Engineer: A tryptophan sits amid the helices that form this site on the target, the HTH-type transcriptional regulator CynR from Enterobacterales.

The target sequence is: MLSRHINYFLAVAEHGSFTRAASVLHVSQPALSQQIRQLEESLGVPLFDRSGRTIRLTDAGEVWRQYASRALQELGGG

The starting minibinder, 82 residues long, is: MEPIEGETEEERARERRARVLGFLMFAAEFFGYDIREAFRVARALRRGDRRRAARLVRRLLRGAREPFARDIFRQALRTIAA

The two are predicted to dock like this:
């Protein structure tokens, strides 16, 4: 099972929206946003670019998306 | 991010650093490696010391047993060298 941070990250990346990801995850949007901010702050690098009207992945975020997806395959394949 | 005119090399260095941190941060989160190693690598890259950054990541690679973790560290090394 993926960690909470990785699962939350994937949901936001997939839906392009903190609101939609929070709905799918059955958590509040403030809680989801706080968890993502905590992850980014602990790492010292943003994973999402929030500067435009839509949320986009940063270069680090794109790496995370790639490896989080592969992690799902590893867990599923066991 | 799109390149800023006239800052291509600085932009590439910033992107390299961000991608390397992405690799190392993911490994720390997924496999439980010490995040402070990622900070040391990032500091070396911020100072332009790519040889030290690579040496630190090679140390992580030597200690890694899982093929998936080893792949992450190899990609980080390739990114540092690029």
């Amino acid at each position: 099972m993926l960690s909470r941070h990785i699962n939350y990250f994937l949901a936001v990346a997939e839906h392009g929206s903190f609101t939609r990801a929070a709905s799918v995850l059955h958590v509040s949007q403030p809680a989801l946003s706080q968890q993502i901010r905590q992850l980014e702050e602990s790492l010292g690098v943003p994973l999402f670019d929030r500067s435009g009207r839509t949320i986009r992945l940063t270069d680090a975020g794109e790496v995370w998306r790639q490896y989080a997806s592969r992690a799902l395959q590893e867990l599923g394949g066991g | 991010m799109e390149p800023i005119e006239g800052e291509t090399e600085e932009e590439r260095a910033r992107e390299r650093r961000a991608r390397v941190l992405g690799f190392l941060m993911f490994a720390a989160e997924f496999f439980g490696y010490d995040i402070r190693e990622a900070f040391r690598v990032a500091r070396a890259l911020r100072r332009g010391d790519r040889r030290r950054a690579a040496r630190l990541v090679r140390r992580l690679l030597r200690g890694a047993r899982e093929p998936f973790a080893r792949d992450i560290f190899r990609q980080a090394l390739r990114t540092i060298a690029a």

How do they meet?

Analyst: The structures and the effects on binding are all computational predictions, not experimental measurements. The tryptophan is the target's Trp64, which hydrogen-bonds to the backbone of binder Gly22 and touches Met25, Phe26 and Glu29, all on the binder's first helix. The second helix reaches target Leu43, while the fourth lies against target Tyr67 and Arg70.

Engineer: What does mutating binder Ala18 to Trp do?

Analyst: It is expected to reduce affinity. Ala18, on the first helix, only grazes target Val45, Asp59 and Ala60, and the mutant has no reliable bound arrangement. There may be too little room for an indole ring.

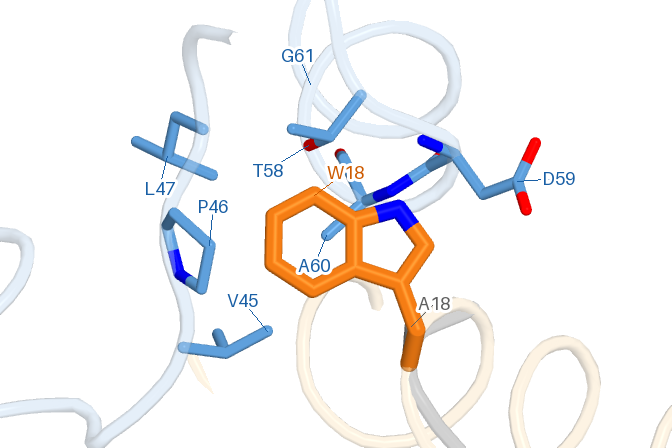
Binder Ala18 to Trp, overlaid on the starting design's pose, with the old side chain gray, the new one orange and target residues including Val45, Asp59 and Ala60 blue. Here and below, any dashes link polar atoms that lie close in one sampled model; only those that persist from model to model count as bonds in the text.

Engineer: And binder Glu29 to Gln?

Analyst: The modelled interaction gets weaker. Glu29 hydrogen-bonds to target Ser3 and His5 and rests against His5, Ile6 and Trp64. The mutant cannot be placed with confidence. Glutamine is similar in size, which suggests that the carboxylate matters.

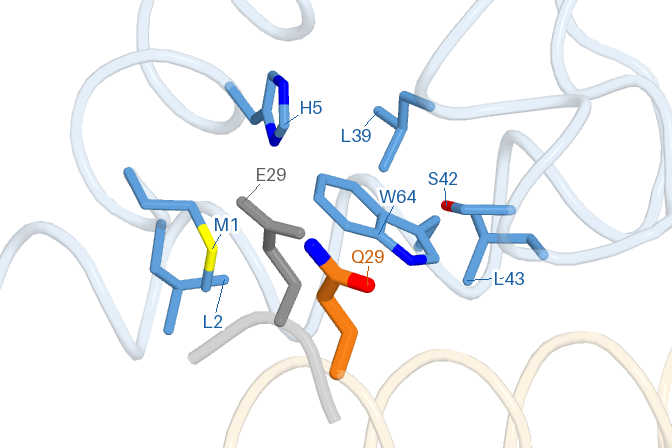
Binder Glu29 to Gln, with target Leu2, His5 and Trp64.

Engineer: What about Glu15 to Ser, on the binder's first helix?

Analyst: That is predicted to boost binding greatly. Glu15 puts a negative charge beside target Asp59, whereas serine hydrogen-bonds to it, apparently trading repulsion for attraction. This mutant becomes the parent, the design that subsequent mutations are made on and compared with.

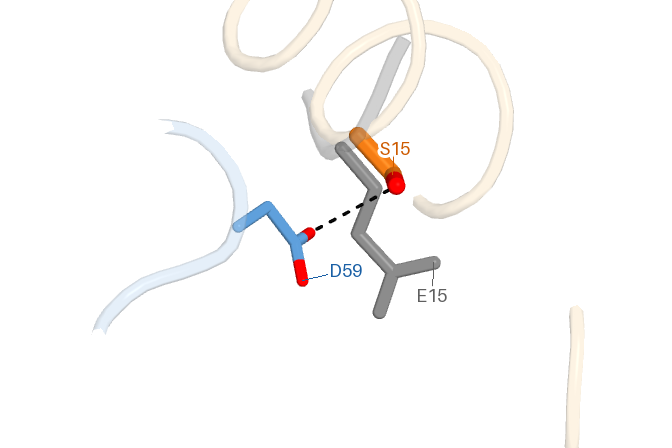
Binder Glu15 to Ser, with target Asp59.

Engineer: How does binder Leu21 to Met fare?

Analyst: Predicted affinity is about the same, so leucine stays. Leu21, on the first helix, leans on target Val45, while methionine finds no lasting contact. That hydrophobic contact seems to contribute little.

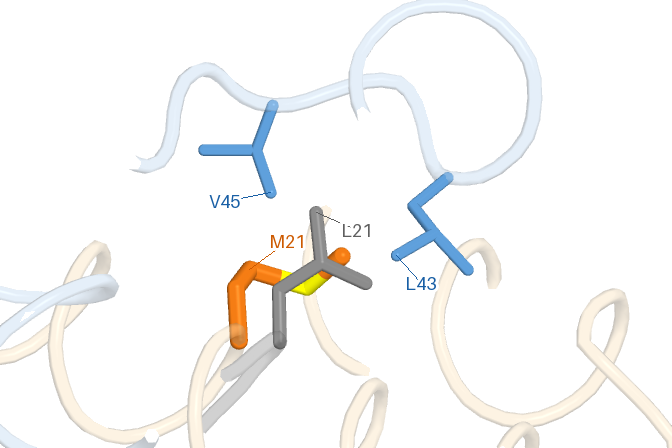
Binder Leu21 to Met, with target Leu43 and Val45.

Engineer: And Phe68 to Ile, on the binder's fourth helix?

Analyst: This mutant is a poorer predicted binder. Isoleucine keeps the ring's contacts with target Tyr67, Arg70 and Ala71 and adds Glu74. Elsewhere, binder Phe26 gains target Ala71, but binder Glu29 stops packing against target His5. A beta-branched residue may suit this helix less well, though the contacts give no clear cause.

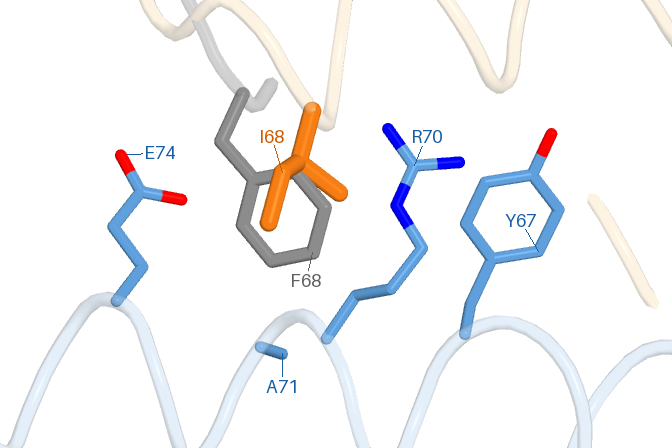
Binder Phe68 to Ile, with target Tyr67, Arg70, Ala71 and Glu74.

Engineer: What happens with binder Phe23 to Leu?

Analyst: Modelled binding is essentially unchanged, and the parent stays. Either residue reaches from the first helix to target Val63 and Tyr67, so the ring appears dispensable. Binder Ile35 loses touch with target Leu43, and binder Asp71 loses its hydrogen bond to target Tyr67, without evident net cost.

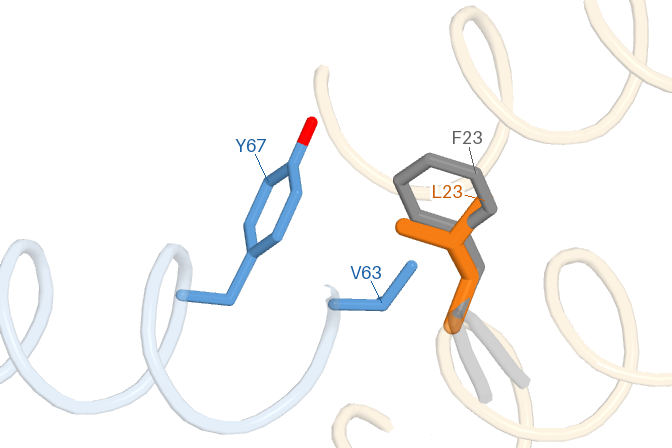
Binder Phe23 to Leu, with target Val63 and Tyr67.

Engineer: And binder Asp71 to Asn?

Analyst: It is expected to reduce affinity sharply. Asp71, on the fourth helix, hydrogen-bonds to target Tyr67 and forms a salt bridge with target Arg70. The mutant's placement is uncertain. Asparagine has nearly the same shape but is neutral, so the missing charge is the likely cause.

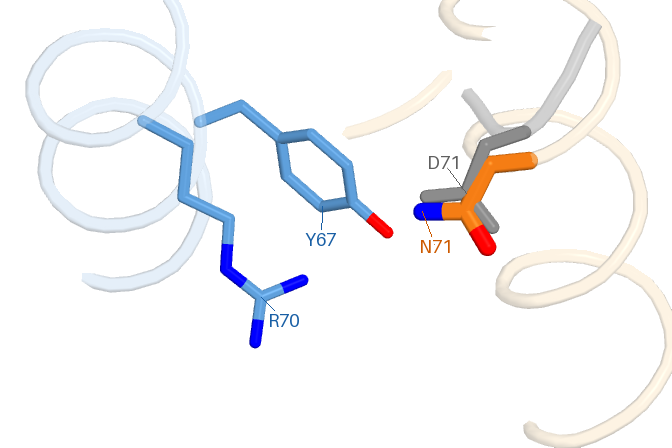
Binder Asp71 to Asn, with target Tyr67 and Arg70.

Engineer: What of Phe30 to Trp, on the binder's first helix?

Analyst: The mutation is predicted to diminish binding. Phenylalanine sits against target Leu2, Ile6 and Ala71. Tryptophan gives up Leu2 and reaches target Leu72 and Leu75, while binder Ile35 loses target Leu43. The larger ring may shift how the binder sits.

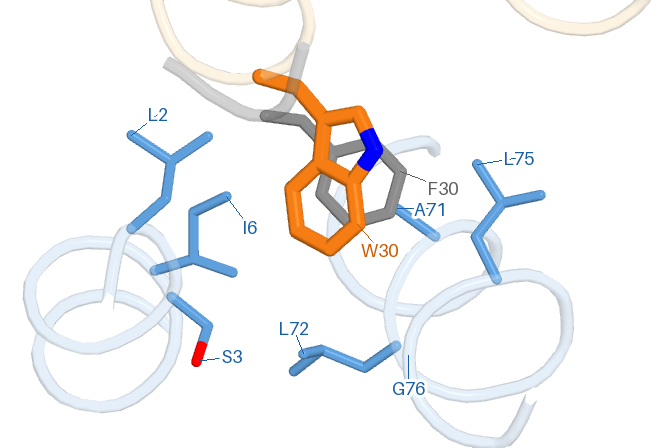
Binder Phe30 to Trp, with target Leu2, Ile6, Ala71, Leu72 and Leu75.

Engineer: How about binder Ala18 to Ile?

Analyst: The modelled interaction gets much weaker. Alanine just brushes target Asp59 and Ala60 in this parent, and no dependable complex emerges with isoleucine. Together with the tryptophan mutant, this suggests a space suited to a small residue.

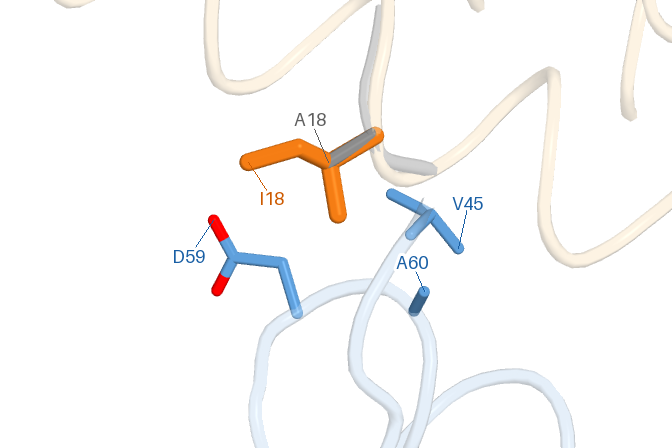
Binder Ala18 to Ile, overlaid on the parent's pose, with target Val45, Asp59 and Ala60.

Engineer: And binder Ser15 to Tyr?

Analyst: That makes a far poorer predicted binder. Serine hydrogen-bonds to target Asp59, but where the mutant sits is unclear. Tyrosine also has a hydroxyl, yet its bulky, rigid ring probably cannot put it in the same place.

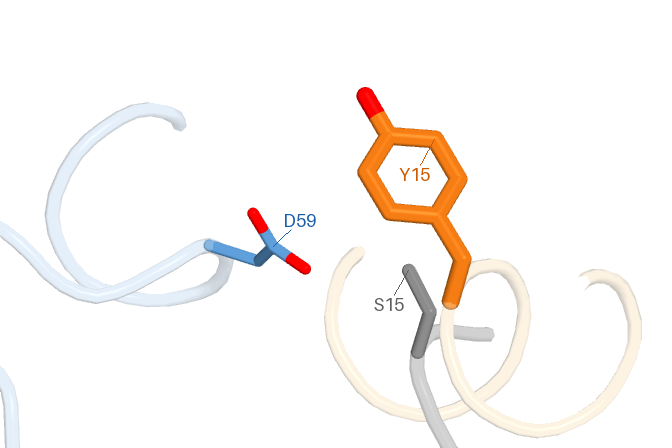
Binder Ser15 to Tyr, with target Asp59.

Engineer: What does binder Glu29 to Asn do?

Analyst: It is predicted to diminish binding greatly. Asparagine still touches target Trp64, but loses the hydrogen bonds to target Ser3 and His5 and the packing against His5 and Ile6. Binder Phe68 picks up target Glu74, which does not compensate. Both reach and charge seem to matter at position 29.

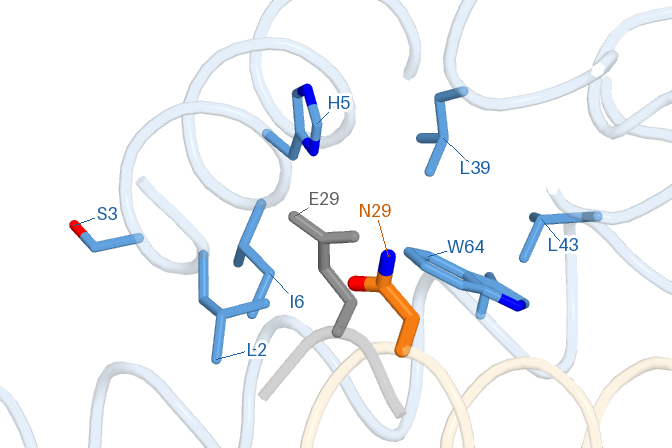
Binder Glu29 to Asn, with target Ser3, His5, Ile6 and Trp64.

Engineer: And binder Phe68 to Gln?

Analyst: This is expected to reduce affinity substantially. Phenylalanine covers target Tyr67, Arg70 and Ala71, and the mutant finds no convincing fit. A polar amide is probably a poor match for the ring and aliphatic carbons of that patch.

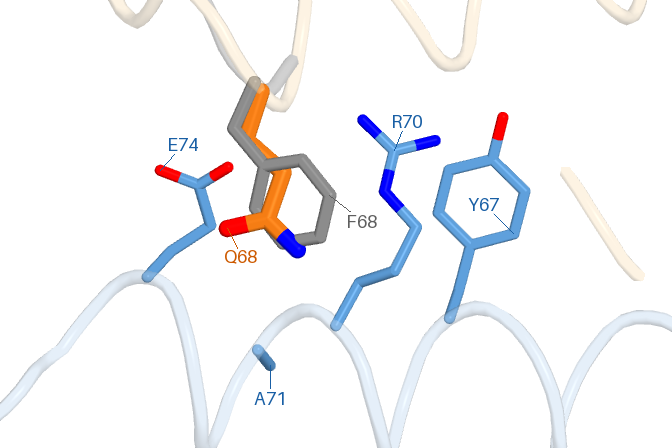
Binder Phe68 to Gln, overlaid on the parent's pose, with target Tyr67, Arg70, Ala71 and Glu74.

Engineer: What about Ile72 to Tyr, on the binder's fourth helix?

Analyst: The mutant is a much poorer predicted binder. Ile72 rests on target Tyr67, while the mutant's contacts cannot be trusted. A long aromatic side chain may crowd that spot.

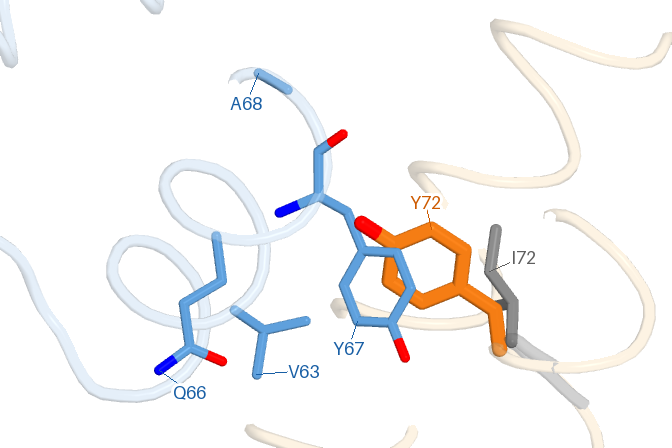
Binder Ile72 to Tyr, overlaid on the parent's pose, with target Val63, Gln66, Tyr67 and Ala68.

Engineer: How does binder Gly22 to Ala fare?

Analyst: The modelled interaction gets far weaker. Glycine's backbone hydrogen-bonds to target Trp64, and with alanine the binding geometry is unresolved. Even a methyl group may prevent so close an approach.

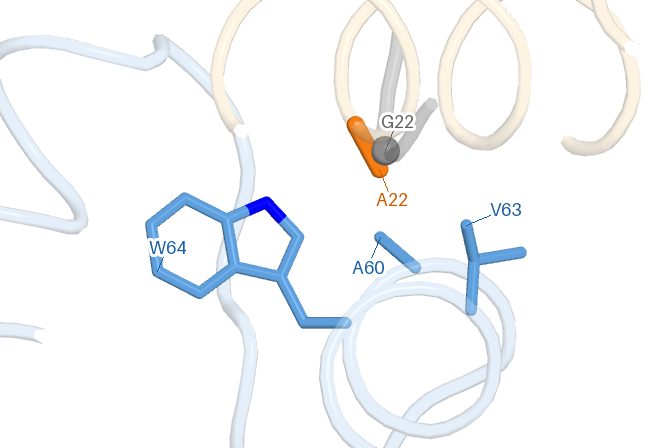
Binder Gly22 to Ala, with target Ala60, Val63 and Trp64.

Engineer: And binder Ile72 to Asp?

Analyst: It is predicted to diminish binding severely. Isoleucine offers target Tyr67 a nonpolar surface, and the aspartate mutant has no well-defined placement. Burying a charge is costly, and with the tyrosine result this points to a compact hydrophobic residue.

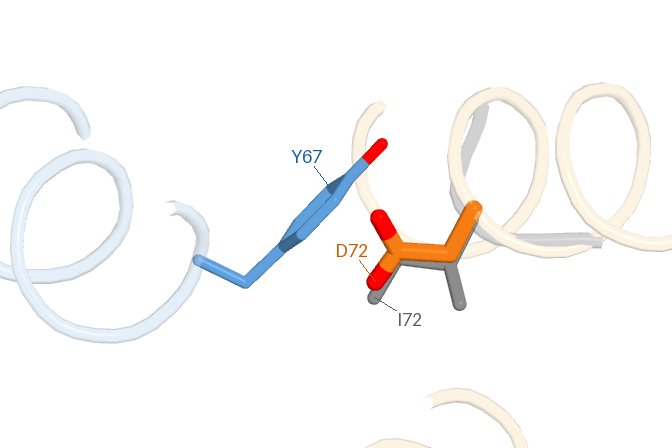
Binder Ile72 to Asp, overlaid on the parent's pose, with target Tyr67.

Engineer: What happens with binder Ser15 to Arg?

Analyst: It is expected to enhance affinity, and the mutant becomes the parent. Serine's hydrogen bond to target Asp59 gives way to packing against that residue. No salt bridge appears, but arginine is more flexible than tyrosine and its positive charge plausibly suits the acidic neighbour.

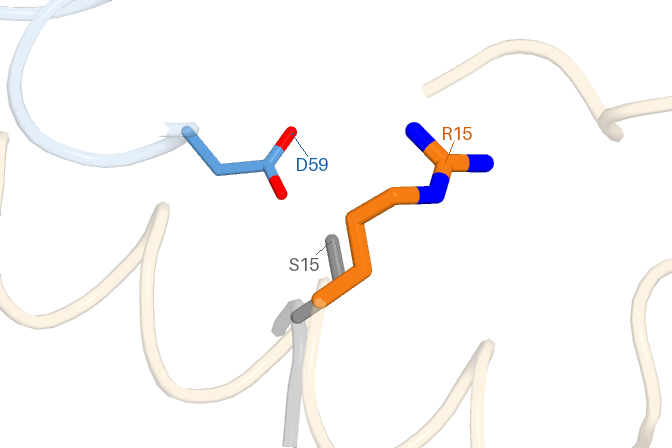
Binder Ser15 to Arg, with target Asp59.

Engineer: And binder Phe30 to Tyr?

Analyst: Predicted binding holds about level, so phenylalanine stays. Both rings touch target Leu2, Ile6 and Ala71, and the added hydroxyl seems tolerated without contributing.

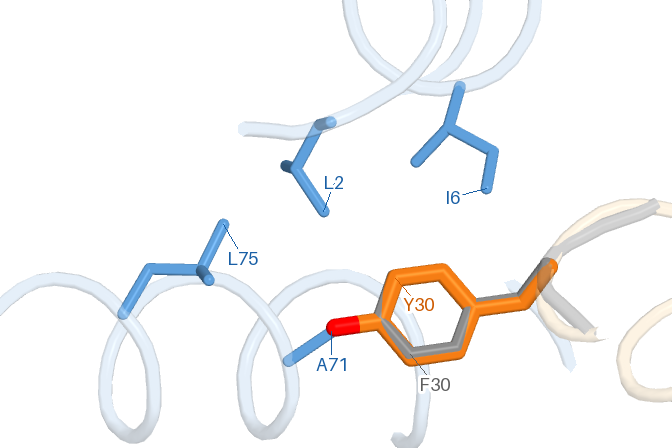
Binder Phe30 to Tyr, with target Leu2, Ile6, Ala71 and Leu75.

Engineer: How about binder Phe68 to Met?

Analyst: This mutant is a better predicted binder and takes over as the parent. Methionine touches target Tyr67, Arg70 and Ala71 just as phenylalanine does, so the contacts do not explain the gain. Being unbranched and nonpolar, it may settle in where isoleucine and glutamine do not.

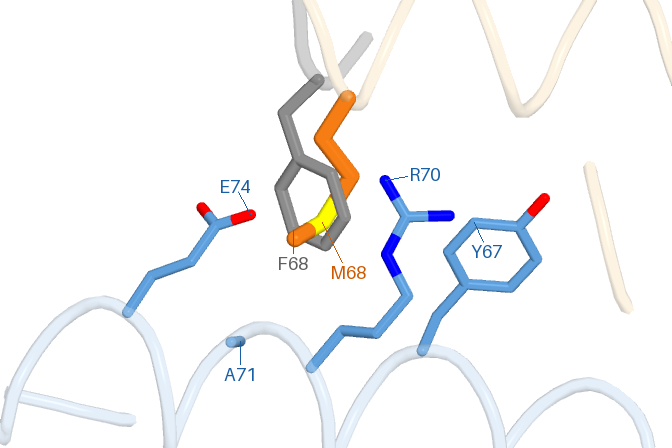
Binder Phe68 to Met, with target Tyr67, Arg70, Ala71 and Glu74.

Engineer: And Met25 to Ser, on the binder's first helix?

Analyst: The modelled interaction gets stronger, and the mutation is kept. In the parent, Met25 lies against target Leu43. Serine retains that contact and adds a hydrogen bond to target Trp64, which probably accounts for the gain.

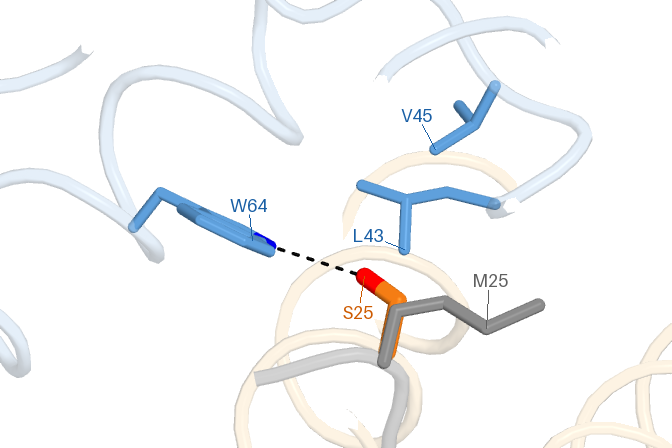
Binder Met25 to Ser, with target Leu43, Val45 and Trp64.

Engineer: Which design comes out best overall?

Analyst: The one combining Glu15 to Arg, Met25 to Ser and Phe68 to Met. It is a far better predicted binder than the start, with a confidently modelled interface, although its Arg15 shows no steady target contact there.

Its sequence is: MEPIEGETEEERARRRRARVLGFLSFAAEFFGYDIREAFRVARALRRGDRRRAARLVRRLLRGAREPMARDIFRQALRTIAA

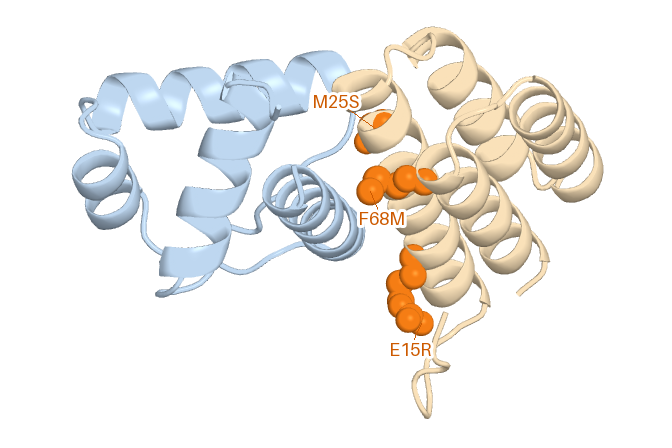
The whole final complex, with the target pale blue, the binder pale orange and side chains that differ from the start as orange spheres.

Engineer: So what does this target want from a binder?

Analyst: Around target Trp64, the predictions favor a closely approaching binder helix with small residues: Ala18, Gly22 and a hydrogen-bonding Ser25. They favor binder Glu29 reaching target Ser3 and His5, and binder Asp71 pairing with target Arg70. Near target Asp59, binder position 15 does best with arginine, then serine.

Against target Tyr67, they favor nonpolar binder residues: Met68, Ile72, and phenylalanine or leucine at 23. Binder position 30 takes phenylalanine or tyrosine. Binder Phe26 also sits centrally, though no mutant tests it.

On the binder, the predictions argue against bulk at 18 or 22, glutamate or tyrosine at 15, neutral amides at 29 or 71, tryptophan at 30, isoleucine or glutamine at 68, and tyrosine or aspartate at 72.